# Nanobody design against an Intestinimonas response regulator

The target was a response regulator transcription factor from Intestinimonas, possibly a single domain of it.

Target sequence: MSVLYAKLMALIKRNQRNVLAGDRMEAGGITLDLARQKAFTEKREITLTPKEFALLRCLMQNKNMVMSREQLLIKCWGYDYEGESRAVDTHIKRLREKLGEHAACIKTVIKAGYRLEG

Starting nanobody, numbered sequentially along the chain: QVQLQESGGGLVQAGGSLRLSCAASGITISDYNLAWYRQTPGKQRERIAIIFTDGGTTYVDSVKGRFTISRDDAKNTMYLQMNSLIPEDTAVYYCNLIQLVGGSLEHFWGRGTQVTVSS

Here is the predicted structure of the unmutated complex.
Amino acid sequence: MSVLYAKLMALIKRNQRNVLAGDRMEAGGITLDLARQKAFTEKREITLTPKEFALLRCLMQNKNMVMSREQLLIKCWGYDYEGESRAVDTHIKRLREKLGEHAACIKTVIKAGYRLEG
Amino acid sequence: QVQLQESGGGLVQAGGSLRLSCAASGITISDYNLAWYRQTPGKQRERIAIIFTDGGTTYVDSVKGRFTISRDDAKNTMYLQMNSLIPEDTAVYYCNLIQLVGGSLEHFWGRGTQVTVSS
Repeated sequence: MSVLYAKLMALIKRNQRNVLAGDRMEAGGITLDLARQKAFTEKREITLTPKEFALLRCLMQNKNMVMSREQLLIKCWGYDYEGESRAVDTHIKRLREKLGEHAACIKTVIKAGYRLEG
Repeated sequence: QVQLQESGGGLVQAGGSLRLSCAASGITISDYNLAWYRQTPGKQRERIAIIFTDGGTTYVDSVKGRFTISRDDAKNTMYLQMNSLIPEDTAVYYCNLIQLVGGSLEHFWGRGTQVTVSS
């Protein structure tokens, strides 16, 4: 009974992760709850502004790929954004400060942009 | 020099279809995000569709399900397939390319093509 129960619970957990993949994202020790627009590290909620959340989501959606400042501006600030591209750098800095020890998952790729690894 | 040239506009009955083309020169479009805008007299240009470099697309609600943006990188051309046209779609349609220049996003525009939908 206990061995069967343990196998069933493990299968349910795998299915729940698969079902929640569209509503949740995980990478680099960070979890995003897309429905609630909330971010977590290791069981601690991180308070992000809407723009910081959008930026983190964009990096996680494209994990392990270099995202240029142009791509991040257009996807996170919008096609009609009229400000400067250094807004991306400012928000990356804020994200890193808020992520603490998990900031290491966001890599700067010199002259190319940013990449989230995980 | 970047140049964008729209074609395929014209007069069409409500319920009909048109396909707009935007031929580009001076750039390779596969490297850039592209969009269609439209404008009626006295109003600001409205972005109606985007195609991103990764192939993703977005649409405003008023055209979603009726219009399809696409591109053919081999022909260096972007398209807008417009189906189930209604008189409210009457406008000048512009193709648009965005490029990061000097730390800011810069828009490049075509001359526009008139679409007129009669009832």

All structures here were predicted, and every binding outcome was computed from them rather than measured.

## 1. Asn33 to Asp, Ile98 to Leu, His107 to Arg

The binder's Asn33 (CDR1) and Ile98 (CDR3) lay against target Ile74, and both, like His107 (CDR3), contacted target Tyr79. By the model's reckoning, the variant bound more weakly than the starting design. No reliable pose emerged, though Asp33 may have been repelled by nearby target Glu70.

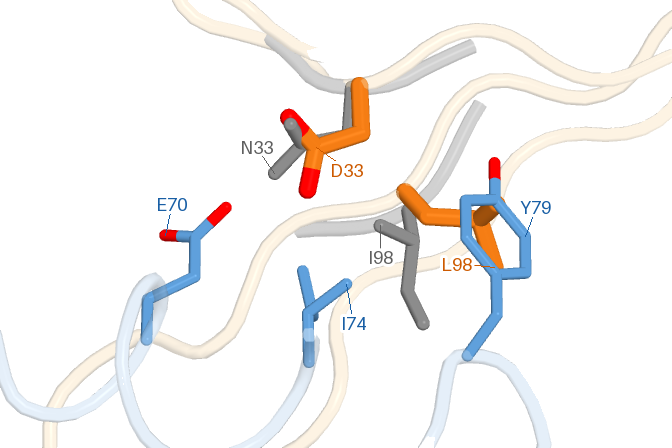
Asn33 to Asp and Ile98 to Leu, overlaid on the earlier pose near target Glu70, Ile74 and Tyr79, with old side chains gray, new ones orange and target residues blue. Here and below, any dashes link polar atoms that lie close in one sampled model; the text follows the consensus of the predictions, so the two can differ.

## 2. Phe52 to Asn, Leu97 to Glu, Ser104 to Ile

Phe52 (CDR2) rested on target Ile74, while in CDR3, Leu97 grazed target Tyr79 and Ser104 grazed target Gly83 and Glu84. The predicted grip loosened. The pose was uncertain, but the shorter Asn52 plausibly covered Ile74 less well.

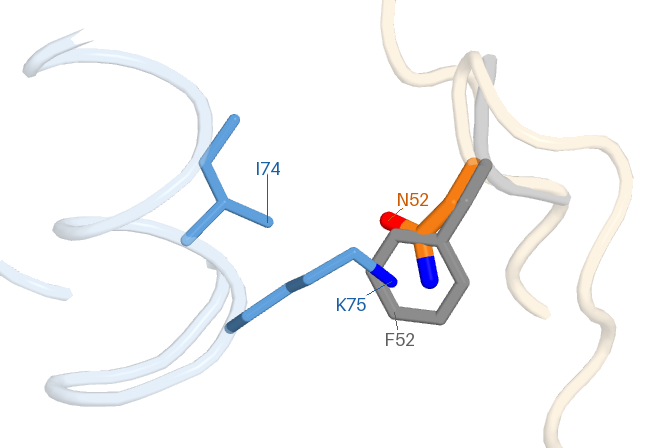
Phe52 to Asn, overlaid on the earlier pose near target Ile74 and Lys75.

## 3. Ile98 to Leu, Gly103 to Ser, Leu105 to Ile

Within CDR3, Ile98 contacted target Ile74 and Tyr79, Gly103 hydrogen-bonded through its backbone to target Ser85, and Leu105 lay against target Leu73 and Ile74. The prediction suggested a less potent binder, with no dependable pose. A side chain at 103 may have hindered the close backbone approach.

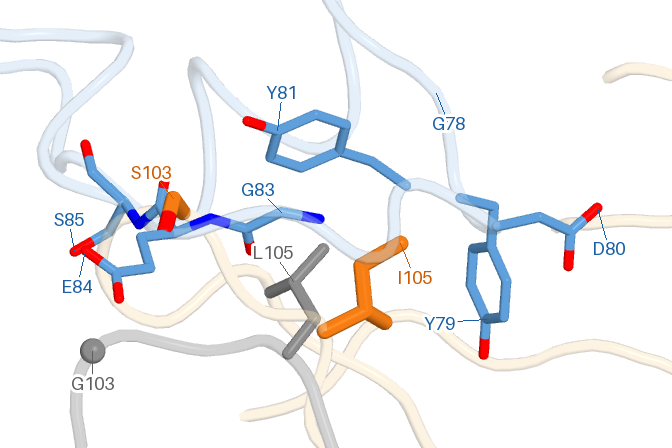
Leu105 to Ile and Gly103 to Ser, overlaid on the earlier pose near target Tyr81, Glu84 and Ser85.

## 4. Leu34 to Ile, Phe52 to Ala, Asn96 to Ser

Leu34 (CDR1) brushed target Tyr79, Phe52 covered target Ile74, and Asn96 (CDR3) hydrogen-bonded to Tyr79. This binder was a much weaker predicted hit than the current lead. Its placement was unresolved, but Ala52 and Ser96 were perhaps too short to keep those contacts.

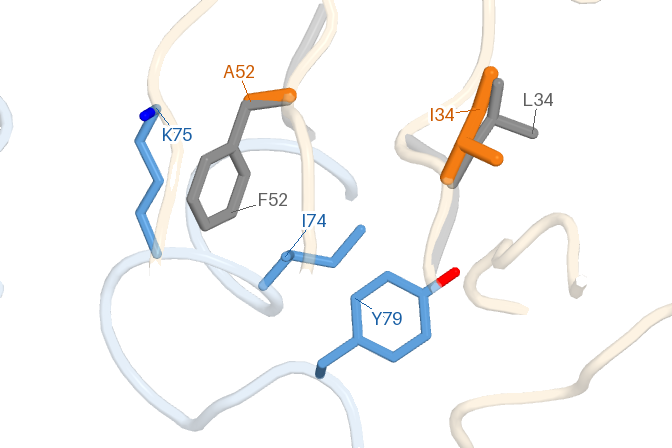
Phe52 to Ala and Leu34 to Ile, overlaid on the earlier pose near target Ile74, Lys75 and Tyr79.

## 5. Ile50 to Thr, Ile98 to Gln, Gly103 to His

Ile50 (CDR2) and Ile98 flanked target Tyr79, and Gly103 paired with target Ser85. Computed ranking placed the variant far below the current lead, without a trustworthy pose. Polar residues probably suited the aromatic ring poorly, and histidine may have crowded Ser85.

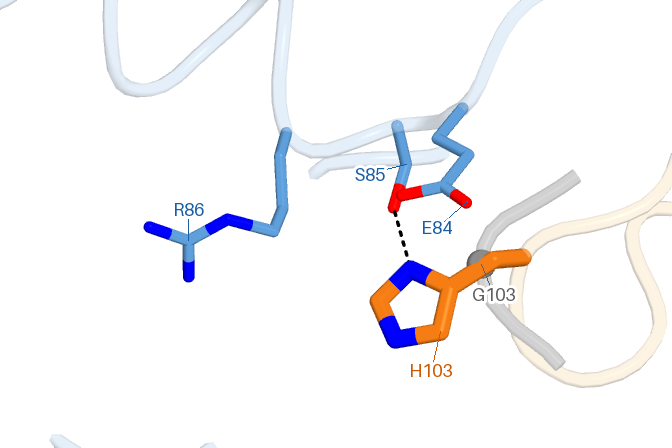
Gly103 to His beside target Glu84, Ser85 and Arg86.

## 6. Phe52 to Asn, Leu97 to Asn, Ile98 to Leu

Phe52 met target Ile74, Leu97 skimmed target Tyr79, and Ile98 touched both. The substitutions weakened predicted binding and left the pose unclear. As in variant 2, making positions 52 and 97 polar may have cost hydrophobic packing.

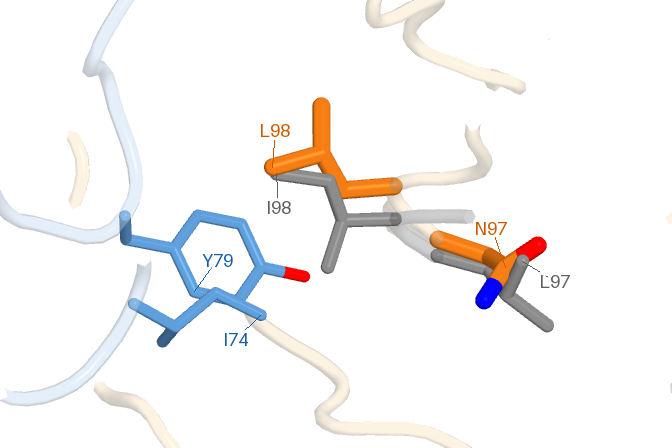
Ile98 to Leu and Leu97 to Asn, overlaid on the earlier pose near target Ile74 and Tyr79.

## 7. Gly56 to Asp, Ile98 to Leu, His107 to Arg

Gly56 (CDR2) had no stable contact, Ile98 touched target Ile74 and Tyr79, and His107 lay against Tyr79 and hydrogen-bonded to its backbone. The model rated this a far stronger binder, and it became the current lead.

Asp56 formed a salt bridge with target Lys75, and Leu98 stayed on Tyr79. Arg107 hydrogen-bonded to the backbones of target Tyr79 and Tyr81 and lay against Asp80. Binder Leu100 and Leu105 gained contacts with target Arg69 and Tyr81, respectively. Charge complementarity probably helped. Variant 1 also carried Leu98 and Arg107, so the difference lay in adding Asp56, keeping Asn33, or both.

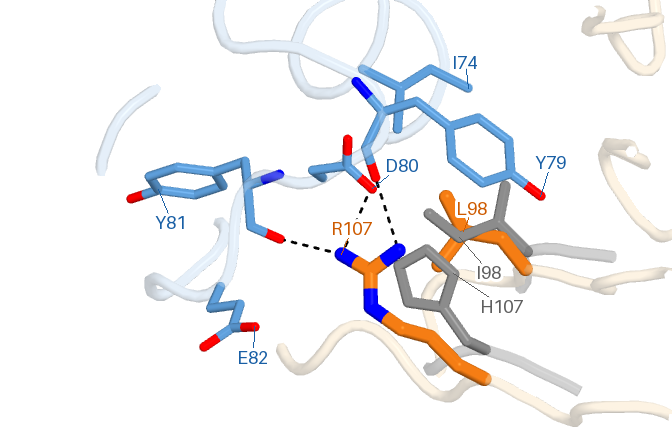
His107 to Arg and Ile98 to Leu beside target Ile74, Tyr79, Asp80 and Tyr81.

## 8. Leu34 to Val, Thr58 to Leu, Leu100 to Met

Leu34 grazed target Tyr79, and Thr58 (CDR2) had no lasting contact. Leu100 (CDR3) touched target Arg69, Glu70 and Ser85. The modelled grip loosened greatly.

The pose shifted: Val34 left Tyr79, Leu58 brushed target Ile74 and Lys75, and Met100 held only Glu70. Binder Asn33 lost its bonds to Glu70 and Tyr79 and its packing on Ile74, losses that apparently outweighed a few gains elsewhere.

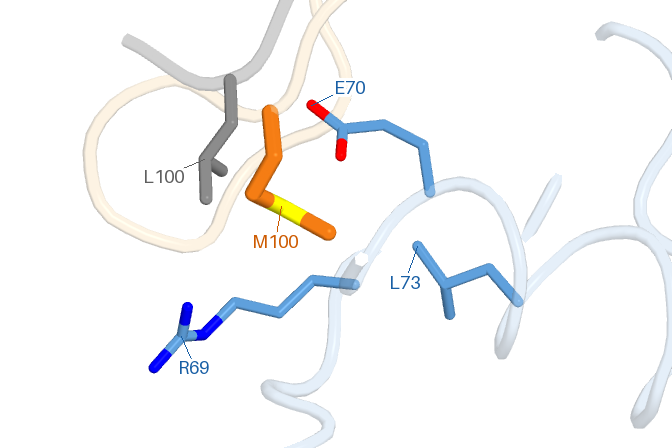
Leu100 to Met near target Arg69, Glu70 and Leu73, with the old binder overlaid on the new pose.

## 9. Phe52 to Glu, Thr58 to Leu, Ser104 to Arg

In the current lead, Phe52 rested on target Ile74 and Lys75, while Thr58 and Ser104 had no consistent partners. The substitutions were predicted to make the binder more potent, and all three were carried forward.

Glu52 kept both contacts and added a salt bridge to Lys75, and Arg104 formed one with target Glu84. Leu58 made no lasting contact, and binder Gly103 lost one hydrogen bond to target Ser85. The charge pairs likely drove the gain, although neither was tested alone.

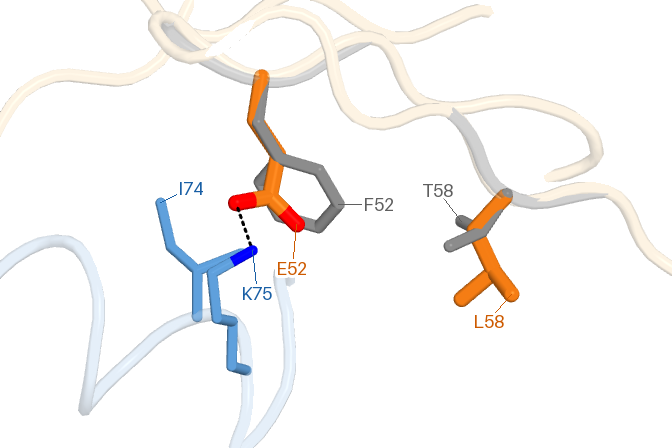
Phe52 to Glu and Thr58 to Leu near target Ile74 and Lys75, with the old binder overlaid on the new pose.

## 10. Ala35 to Val, Arg104 to Gln, Arg107 to Ser

Ala35 (CDR1) sat against target Tyr79, Arg104 paired with target Glu84, and Arg107 bonded to the backbones of target Tyr79 and Tyr81. The result was a far weaker predicted hit with no credible pose. Removing two positive charges probably hurt beside this acidic loop.

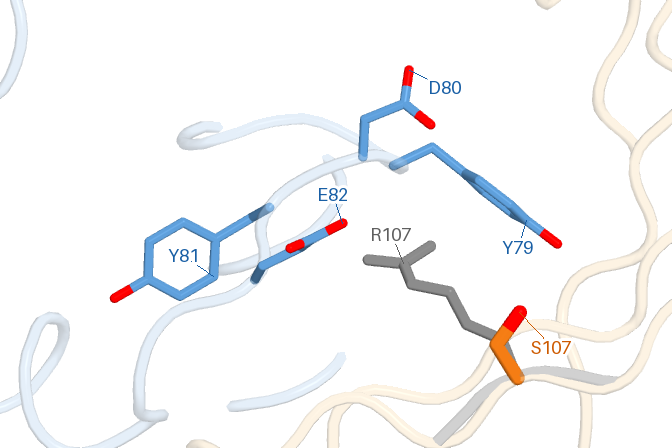
Arg107 to Ser, overlaid on the earlier pose near target Tyr79, Asp80, Tyr81 and Glu82.

## 11. Asn33 to Met, Ala35 to Trp, Leu98 to Thr

All three original residues contacted target Tyr79. Asn33 and Leu98 now also touched target Ile74, and Asn33 hydrogen-bonded to target Glu70. The prediction put the variant far below the current lead and gave no settled pose. Tryptophan may have filled the space Tyr79 needed.

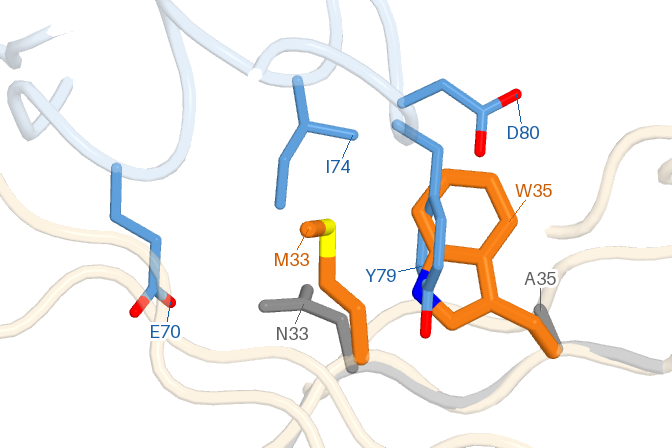
Asn33 to Met and Ala35 to Trp, overlaid on the earlier pose near target Glu70, Ile74 and Tyr79.

## 12. Leu34 to Ala, Glu52 to Phe, Thr53 to Pro

Leu34 skimmed target Tyr79, Glu52 paired with target Lys75, and Thr53 (CDR2) brushed target Glu70. These substitutions reduced computed binding.

Ala34 still grazed Tyr79, Pro53 lost contact, and Phe52 touched only target Ile74. Binder Asp54 also lost its salt bridge to Lys75. Losing two bridges to that lysine probably outweighed a new one between binder Arg107 and target Glu82.

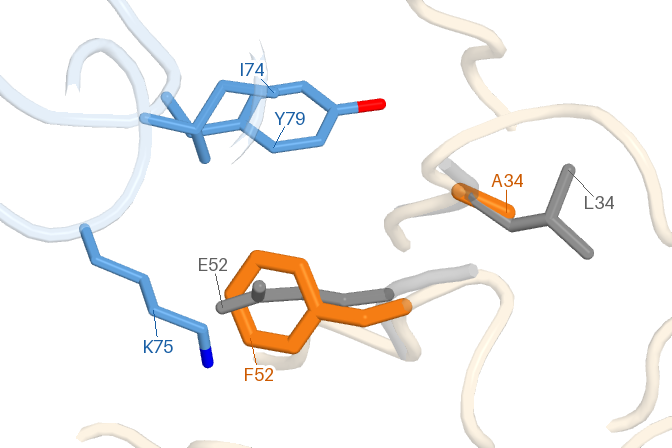
Glu52 to Phe and Leu34 to Ala beside target Ile74, Lys75 and Tyr79.

## 13. Asn33 to Asp, Asp56 to Glu, Arg104 to Ser

Asn33 hydrogen-bonded to target Glu70, while Asp56 and Arg104 formed salt bridges with target Lys75 and Glu84, respectively. The model judged this a much weaker binder and could not place it reliably. Asp33 may again have repelled Glu70, and Ser104 could not form a salt bridge.

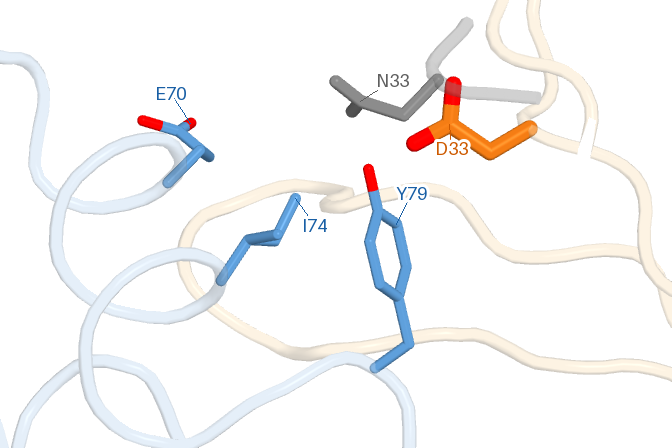
Asn33 to Asp beside target Glu70, Ile74 and Tyr79.

## 14. Asn33 to Thr, Ile50 to Asp, Leu98 to Ile

Asn33, Ile50 and Leu98 all contacted target Tyr79. The expected grip loosened sharply, and the pose was undetermined. Since Ile98 had been tolerated in the starting design, a charge beside the ring at 50 or the loss of Asn33 seemed likelier causes.

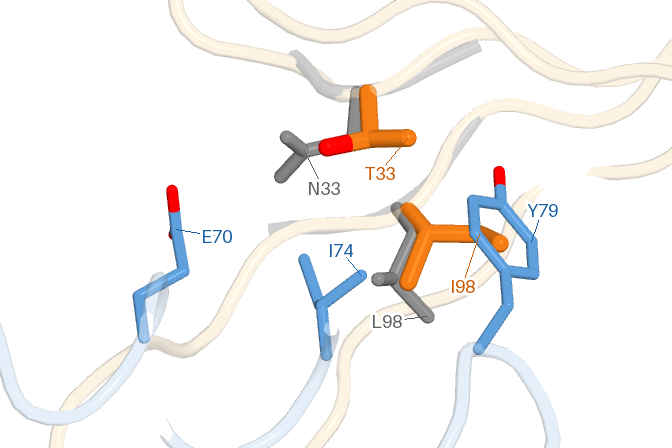
Asn33 to Thr and Leu98 to Ile, overlaid on the earlier pose near target Glu70, Ile74 and Tyr79.

## 15. Ile50 to Val, Leu98 to Glu, Leu100 to Trp

Ile50 and Leu98 bordered target Tyr79, and Leu100 lay against target Arg69, Glu70 and Ser85. Modelling suggested a far less potent binder, with no convincing pose. Glu98 would have put a charge on a hydrophobic patch, and Trp100 may have been too bulky.

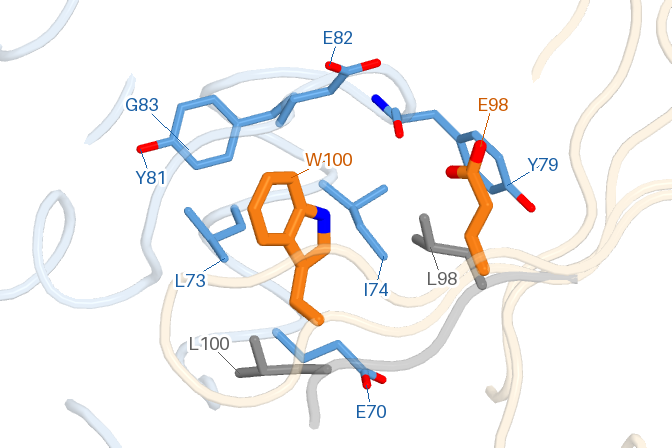
Leu100 to Trp and Leu98 to Glu, overlaid on the earlier pose near target Glu70, Leu73, Ile74 and Tyr79.

## 16. Leu34 to Thr, Leu100 to Phe, Leu105 to Val

Leu34 brushed target Tyr79, Leu100 touched target Arg69, Glu70 and Ser85, and Leu105 spanned target Leu73 and Tyr81. This binder was a much weaker computed hit.

Thr34 still grazed Tyr79. Phe100 lay on target Glu70, Leu73 and Ile74, while Val105 touched only target Glu82. Binder Asn33 lost Glu70 and Ile74, suggesting that the larger ring had displaced neighboring contacts.

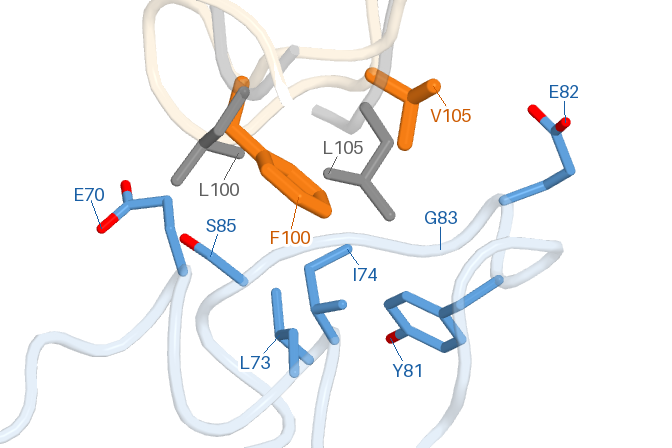
Leu100 to Phe and Leu105 to Val beside target Glu70, Leu73, Ile74, Tyr81 and Glu82.

## 17. Asp56 to Ile, Asn96 to Leu, Arg107 to Ile

Asp56 paired with target Lys75, and Asn96 and Arg107 both hydrogen-bonded to target Tyr79. Predicted ranking placed the variant far below the current lead. No firm pose emerged, but these hydrocarbon side chains could supply neither salt bridges nor hydrogen bonds.

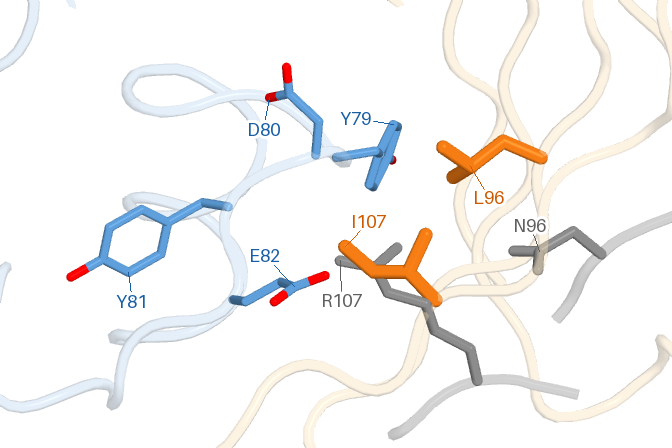
Arg107 to Ile and Asn96 to Leu beside target Tyr79, Asp80, Tyr81 and Glu82.

## 18. Asn33 to Lys, Gly103 to Tyr, Arg107 to Val

Asn33 bonded to target Glu70 and Tyr79, Gly103 to the backbone of target Ser85, and Arg107 to the backbones of target Tyr79 and Tyr81. The substitutions greatly weakened modelled binding and left the pose in doubt. Tyr103 may have obstructed Ser85, and valine could not replace arginine's hydrogen bonds.

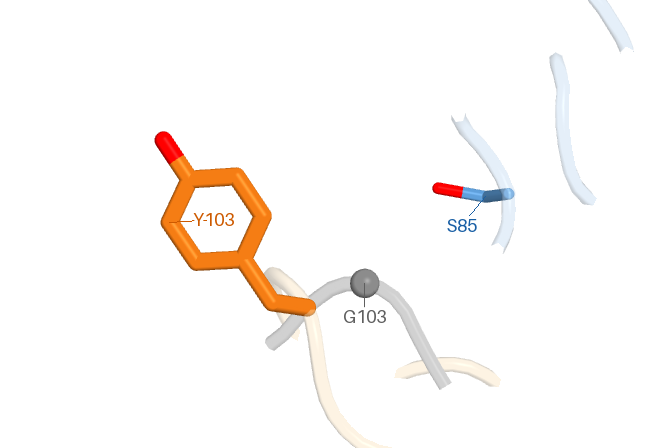
Gly103 to Tyr, overlaid on the earlier pose near target Ser85.

## Final design

Variant 9 was the best overall, with a confidently modelled interface and far stronger predicted binding than the start. It carried Glu52, Asp56, Leu58, Leu98, Arg104 and Arg107.

Final sequence: QVQLQESGGGLVQAGGSLRLSCAASGITISDYNLAWYRQTPGKQRERIAIIETDGDTLYVDSVKGRFTISRDDAKNTMYLQMNSLIPEDTAVYYCNLLQLVGGRLERFWGRGTQVTVSS

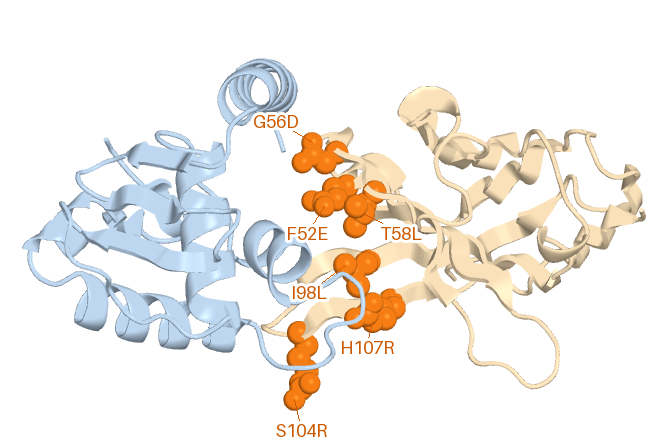
The final complex, with the target pale blue, the binder pale orange and side chains that differ from the start as orange spheres.

## What the predictions favored

Substitutions always came in threes, so preferences at single positions remain inferences.

The predictions favored enclosing target Tyr79 with a small Ala35, aliphatic Ile50 and Leu98, and hydrogen-bonding Asn33 and Asn96. Framework Tyr37 and Arg47, never varied, also held that ring and bonded to target Asp80. Around this core, they favored matching charges: acidic binder residues 52, 54 and 56 around target Lys75, and arginines at 104 and 107 along the target's acidic loop from Tyr79 to Glu84. Leucines at 100 and 105 and glycine at 103 completed the fit against the target's helices and Tyr81.

The changes to avoid, as modelled, were replacing Asn33 or Gly103, adding bulk at 35 or 100, putting polar or charged side chains at 50 or 98, and removing the charges facing target Lys75 and the acidic loop.